Interviewer: What surface does this binder cover?

Designer: A patch on DNA-deoxyinosine glycosylase from Alcaligenaceae, where hydrophobic side chains lie among charged residues and exposed backbone. Every structure and outcome here is computed, and none is measured.

Interviewer: The target sequence is: MGAFAGAGAGAVVSAAAQPQLSGFPPVLAPDARVLLLGSFPGVASLNMGQYYAHPRNQFWRLLGACLDVEALHLMPYEERLRVAIRHRVGIWDVVASCRRQGSLDAAVTQAEVNPLAAYLKEHAPRLECIGFNGGLSWKLGHHLADYGYRVFRLPSSSPAAAMYGFEQKLAQWRPLFACRS

The 64-residue minibinder starts as: MTLRERAKGLRDMFKDGDHTEEEAQIFIQVLFKDLTPEERAKLQKAKDRFQAGDFSDEVLEEDL

In silico complex, binder last:
């Protein structure tokens, strides 16, 4: 016991709580018609400071196909954002900040949701349709339908969502983009 | 968001499984935001029952 000083008595067996993480600002122009709303950036995205940066995330391939923009996923990131904006597409997440840790003990966790309805009313007055990239963003954000938006639950572009192949996901993503007309 | 609405959200999350473990942790953080200690204990009890597979409406009707 005395030789085991320095470590908490058996209580320190798990990774320390992670710091509070912040998501990204919205990519959203005033003329946006369609918004793609995820939950929160994954580790690769946070590390690179880029939406959907994980090499196996299909987001940019799906978006490119929906916009008929060949090889969108191969363009420099900032050019990809300009293409989205040019096509009246916005990109954002429901969760503004949170802690990324392995514990489900909510008593020590603190998450903040973006002020979605207020922000969209002020900054994207032409917005009609919101596609939720995955089940979590859907569960947290589908209430935006109460504000007059058409809401679409999309199969997640994440590599963890391997149940659907690319073409099956694309078929479900395409109807959202009819709102650009 | 009422405590009952939060509990319904938790039940739906555990039932449909359409999330990663990381996403579940974030969702739970959101649902447990700004609760009093009493409210937190009630929601935690409901969460524990859903996590154990008890998705009955009784969970939503007790103490919420």
């Amino acid at each position: 016991m005395g030789a085991f000083a320095g470590a908490g008595a058996g209580a320190v067996v798990s990774a320390a709580a992670q710091p509070q993480l912040s998501g990204f600002p919205p990519v959203l122009a005033p003329d946006a018609r369609v918004l793609l709303l995820g939950s929160f950036p994954g580790v690769a995205s946070l590390n690179m400071g880029q939406y959907y940066a994980h090499p196996r995330n299909q987001f940019w391939r799906l978006l490119g196909a929906c916009l008929d923009v060949e090889a969108l996923h191969l363009m420099p990131y900032e050019e990809r954002l300009r293409v989205a904006i040019r096509h009246r597409v916005g990109i954002w997440d429901v969760v503004a900040s949170c802690r990324r840790q392995g514990s489900l003990d909510a008593a020590v966790t603190q998450a903040e949701v973006n002020p979605l309805a207020a922000y969209l009313k002020e900054h994207a007055p032409r917005l009609e349709c919101i596609g939720f990239n995955g089940g979590l963003s859907w569960k947290l954000g589908h209430h935006l339908a109460d504000y007059g938006y058409r809401v679409f639950r999309l199969p997640s572009s994440s590599p963890a969502a391997a149940m659907y192949g690319f073409e099956q996901k694309l078929a479900q993503w395409r109807p959202l983009f009819a709102c650009r007309s | 968001m009422t405590l009952r609405e939060r509990a319904k959200g938790l039940r739906d999350m555990f039932k449909d499984g359409d999330h990663t473990e990381e996403e579940a942790q974030i969702f739970i953080q959101v649902l447990f935001k700004d609760l009093t200690p009493e409210e937190r204990a009630k929601l935690q009890k409901a969460k524990d029952r859903f996590q154990a597979g008890d998705f009955s409406d009784e969970v939503l009707e007790e103490d919420l």

Each design is compared with the parent, the best so far. What happens with F27T?

Designer: Binder F27, in helix 2, rests against target L136, K139 and L140. Predicted binding is far weaker with threonine, and no reliable pose emerges. The small polar side chain probably cannot cover the surface that the ring does.

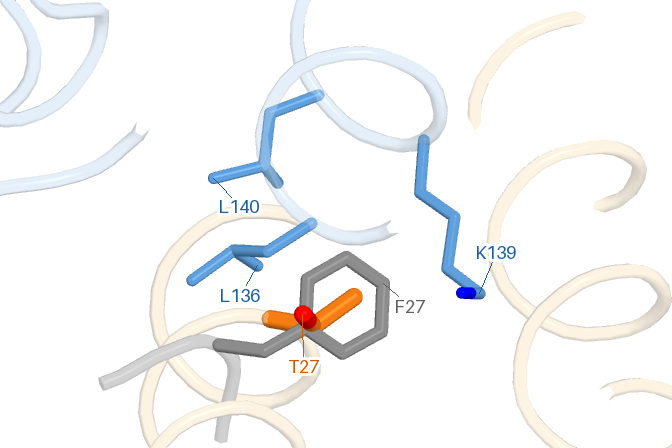
F27T beside target L136, K139 and L140, with the old side chain gray, the new one orange and target residues blue. Only one of the repeated predictions is pictured each time, with dashes for its possible hydrogen bonds; some don't hold up in repeat predictions, and the text doesn't count them.

Interviewer: And F32Y, where helix 2 touches target A106?

Designer: It scores about level with the parent, which stays. Tyrosine makes no lasting contact, suggesting that the one with A106 matters little.

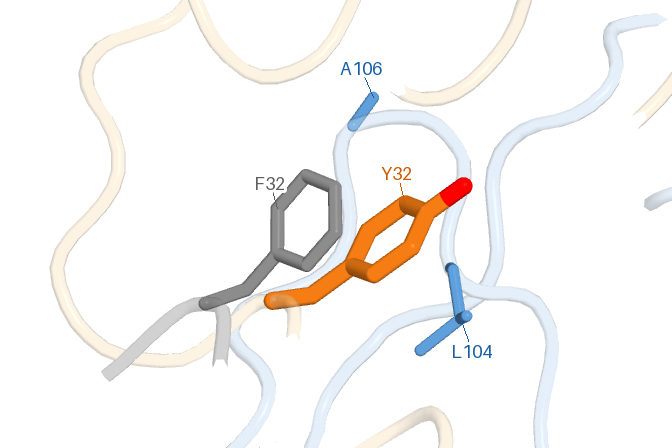
F32Y with target L104 and A106.

Interviewer: D18Q replaces a loop aspartate that forms a salt bridge with target R153. What follows?

Designer: It is predicted to be harmless, but is not kept. The pose shifts, and glutamine meets target A161 and hydrogen bonds to the backbone of A162 and M163. Binder D16 also loses its salt bridges, so gains and losses may cancel.

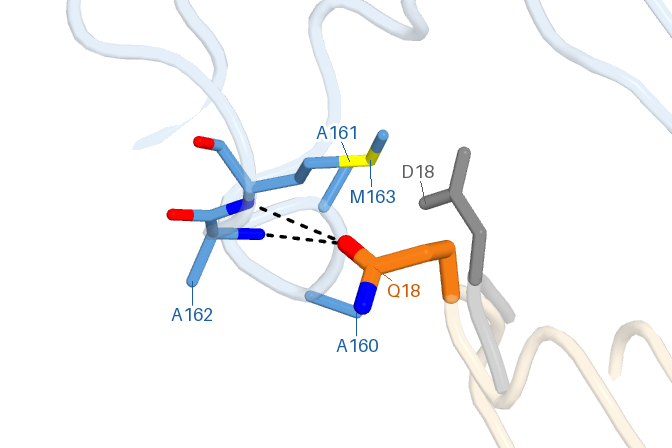
D18Q near target A161, A162 and M163, with the old binder laid onto the new pose.

Interviewer: What about I26V, where helix 2 sits against target F40, V95 and C98?

Designer: This is expected to help, and becomes the parent. Valine still reaches F40 and V95, while binder D18 trades its salt bridge for a hydrogen bond to the backbone of target S156. Being one carbon smaller may let valine seat the helix more comfortably.

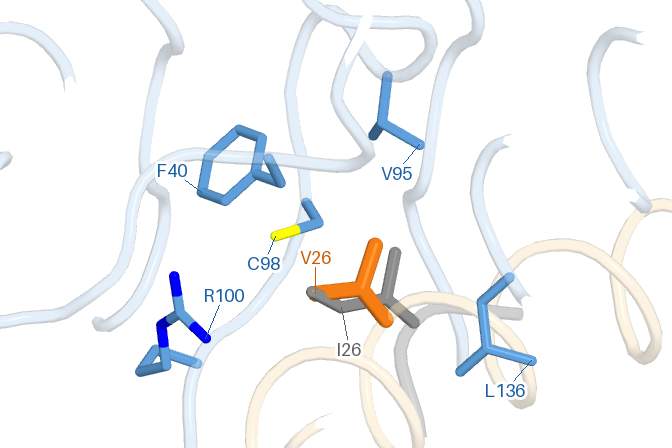
I26V among target F40, V95 and C98.

Interviewer: How does G9M fare? That glycine in helix 1 has no stable partner on the target.

Designer: Predicted binding is stronger, and the substitution is carried forward. Methionine lies against target K139, probably along the hydrocarbon part of the lysine. Replacing a flexible glycine may also steady the helix.

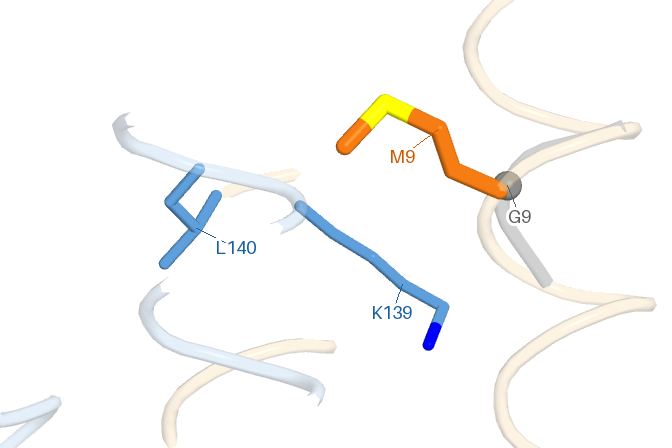
G9M with target K139 and L140.

Interviewer: And V26I, with valine now touching target F40, V95 and C98?

Designer: It scores far below the parent, so valine stays. Isoleucine has the same neighbours, so the contacts alone do not explain the drop. Both directions of this swap suggest that space is tight.

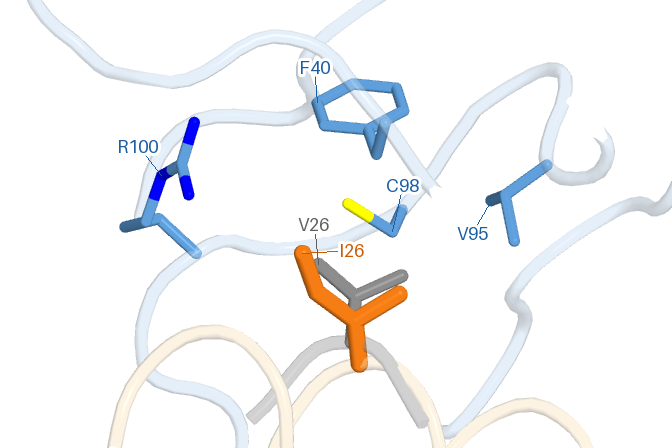
V26I beside target F40, V95 and C98.

Interviewer: What does F27T+Q29N do to helix 2?

Designer: Binder F27 covers target L136, K139 and L140, while binder Q29 touches target R99 and T109 and hydrogen bonds to the R99 backbone. The pair is expected to hurt badly and is dropped. The binder has no dependable placement. Since F27T does similar damage alone, the effect of the shorter amide at 29 is unknown.

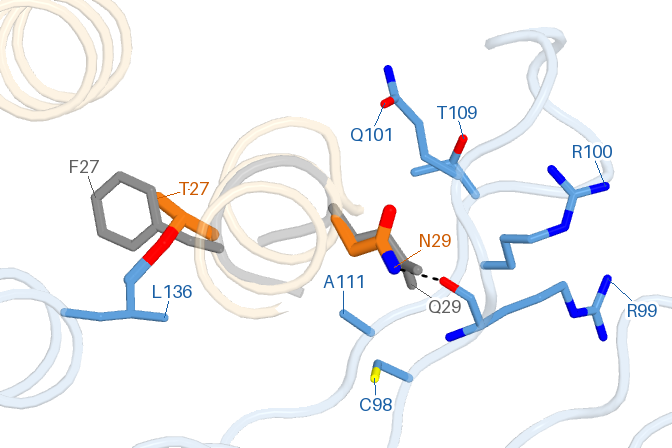
F27T+Q29N with target R99, T109 and L136.

Interviewer: Q44T changes a helix 3 residue with no regular target contact. What is the prediction?

Designer: Weaker predicted binding, so glutamine remains. Threonine makes no regular contact either, leaving the interface without an explanation. Its branched side chain may suit the helix less well.

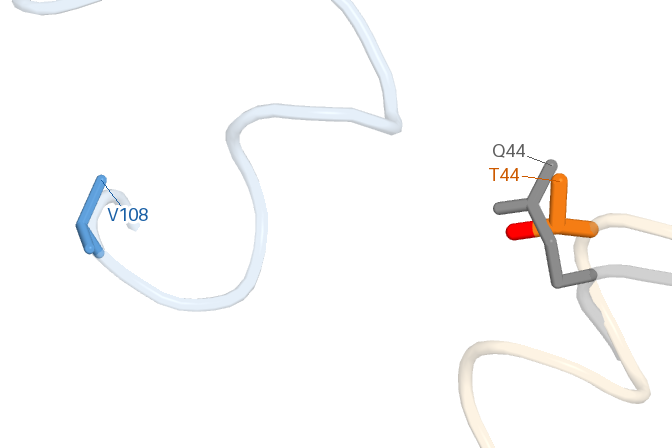
Q44T with target V108.

Interviewer: How about V26I+R40Q?

Designer: Binder V26 nestles against target F40, V95 and C98, and binder R40, in helix 3, has no consistent partner. Together they are predicted to be harmful, and neither is kept. Isoleucine retains those neighbours and glutamine finds none, but binder D18 and E23 lose hydrogen bonds to target G135 and S39. Isoleucine is the likelier cause, given its result alone.

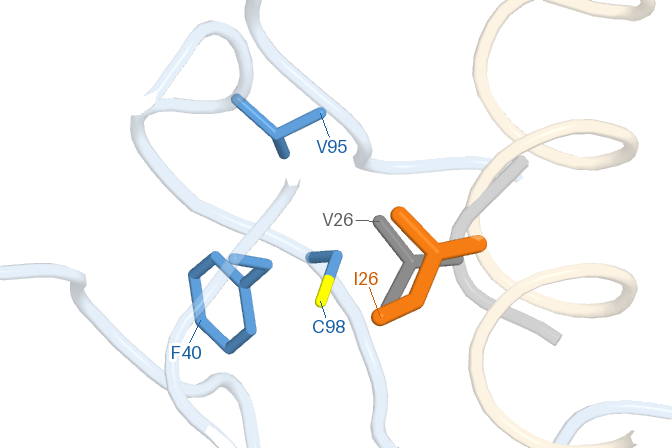
V26I against target F40, V95 and C98.

Interviewer: And F27Y+F32Y, adding a hydroxyl to each ring?

Designer: In this parent, F27 lies on target L136, K139 and L140, while binder F32 has no persistent contact. Predicted binding is essentially unchanged, and the parent stays. Y27 covers the same residues and Y32 remains unengaged. Position 27 seems to accept either aromatic ring.

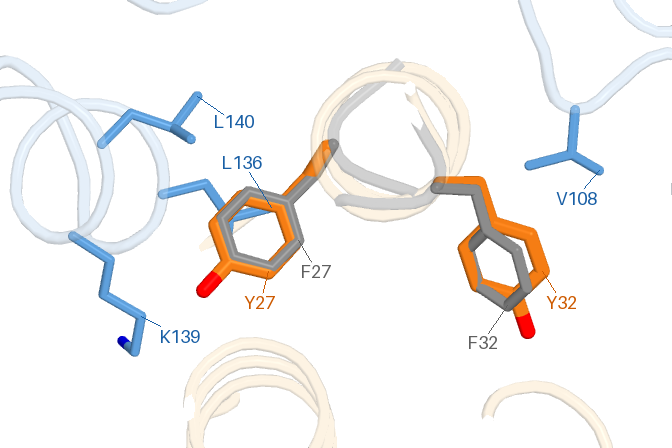
F27Y+F32Y with target V108, L136, K139 and L140.

Interviewer: What of R40K, at that helix 3 position without a regular target partner?

Designer: It scores about the same and is not adopted. Lysine also stays free of the target, though binder K33 picks up target Q110. Exchanging one positive side chain for another probably disturbs little here.

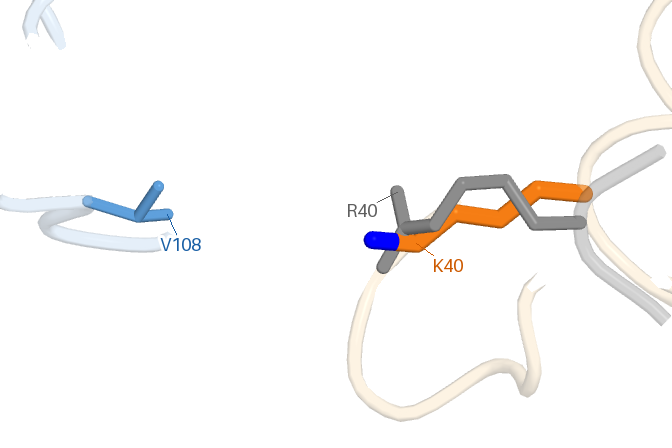
R40K with target V108.

Interviewer: What happens with D16E+E23K?

Designer: Binder D16, in helix 1, forms salt bridges with target K139 and R153, and binder E23, in helix 2, hydrogen bonds to target S39. The design scores above the parent and replaces it. E16 keeps both bridges and K23 bonds to the backbone of target F40, while binder D18 loses a backbone hydrogen bond to target G135. Longer reach at 16 or a hydrogen bond donor at 23 could be responsible, but this design cannot separate them.

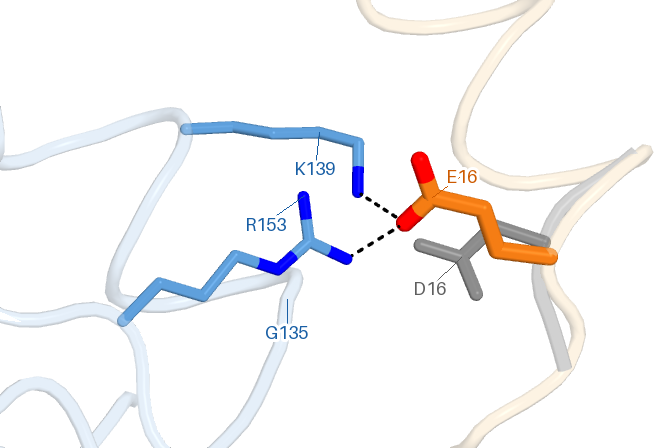
D16E with target G135, K139 and R153.

Interviewer: And V30Q+D34R?

Designer: Binder V30, in helix 2, contacts target V95, V113 and L140, whereas binder D34, in a loop, holds nothing steadily. Predicted binding is much weaker, and both substitutions are discarded. No convincing pose appears. A polar amide on that hydrophobic patch is a plausible cause, though the charge reversal at 34 may contribute.

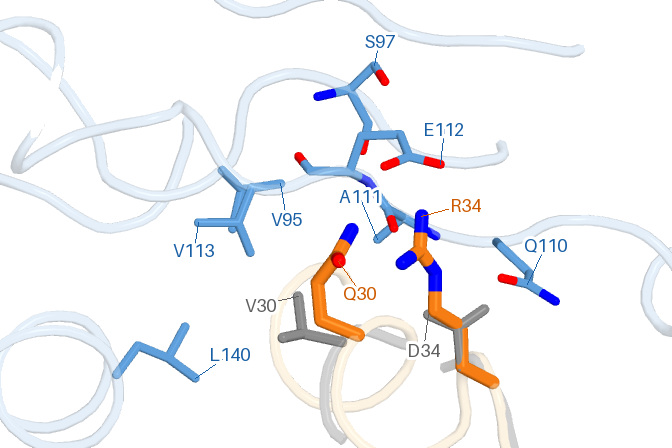
V30Q+D34R laid onto the earlier design's pose, near target V95, E112, V113 and L140.

Interviewer: K23R replaces the lysine bonded to the backbone of target F40. How does it compare?

Designer: It is expected to hurt, so lysine stays. Arginine makes the same bond, so the contacts leave the loss unexplained. Its broader charged tip may fit less easily beside that target loop.

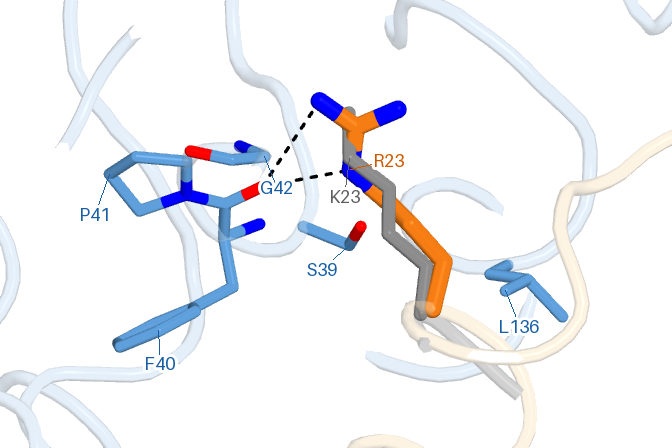
K23R beside target S39, F40, P41 and G42.

Interviewer: What about V30F, where valine meets target V95, V113 and L140?

Designer: That scores below the parent and is set aside. Phenylalanine keeps V113 and L140 but loses V95, while binder Q29 gains contacts with target C98 and A111. The ring may be too bulky to settle where valine does, so being hydrophobic is apparently not enough.

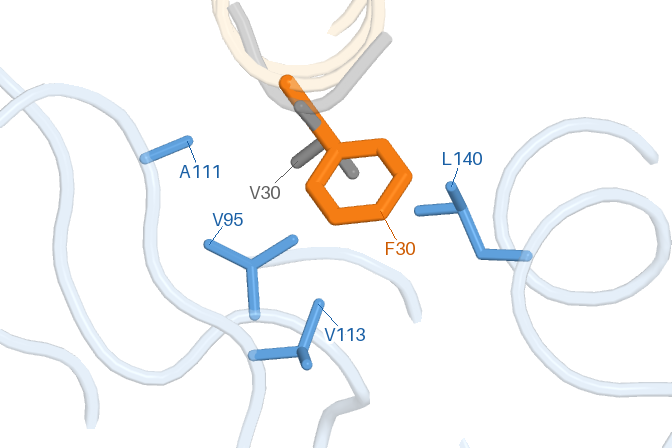
V30F with target V95, A111, V113 and L140.

Interviewer: And E16D, shortening the glutamate paired with target K139 and R153?

Designer: It is predicted to be harmful, and glutamate is retained. Aspartate still forms both salt bridges, so the extra carbon may improve their geometry. This isolates a predicted benefit for E16 when K23 is present, without establishing what E23K adds.

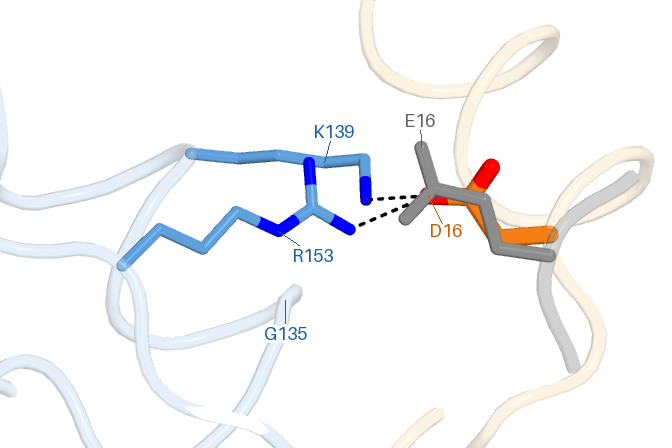
E16D beside target G135, K139 and R153.

Interviewer: Which design is best overall?

Designer: The one carrying G9M+D16E+E23K+I26V. It scores far above the starting design, and its interface is predicted with confidence. Its sequence is: MTLRERAKMLRDMFKEGDHTEEKAQVFIQVLFKDLTPEERAKLQKAKDRFQAGDFSDEVLEEDL

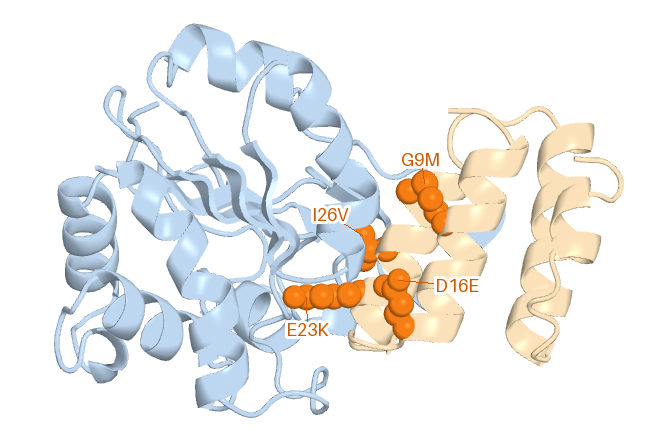
The whole final complex, with the target pale blue, the binder pale orange and the side chains of G9M+D16E+E23K+I26V as orange spheres.

Interviewer: So what does this target want from a binder?

Designer: The predictions favor a helix 2 with carefully sized hydrophobic side chains: valine at 26 against target F40, V95 and C98, an aromatic ring at 27 over target L136, K139 and L140, and valine at 30 against target V95, V113 and L140.

Around that core, they favor methionine at binder position 9 against target K139 and L140, glutamate at 16 pairing with target K139 and R153, and lysine over arginine at 23, by the backbone of target F40. Binder Q29 bonds to the backbone of target R99 and binder K33 pairs with target E112, though neither is changed alone.

They disfavor threonine at 27, extra bulk at 26 or 30, and possibly a polar residue at 30. Threonine at 44 also weakens predicted binding, so a position without steady target contact is not necessarily free to change.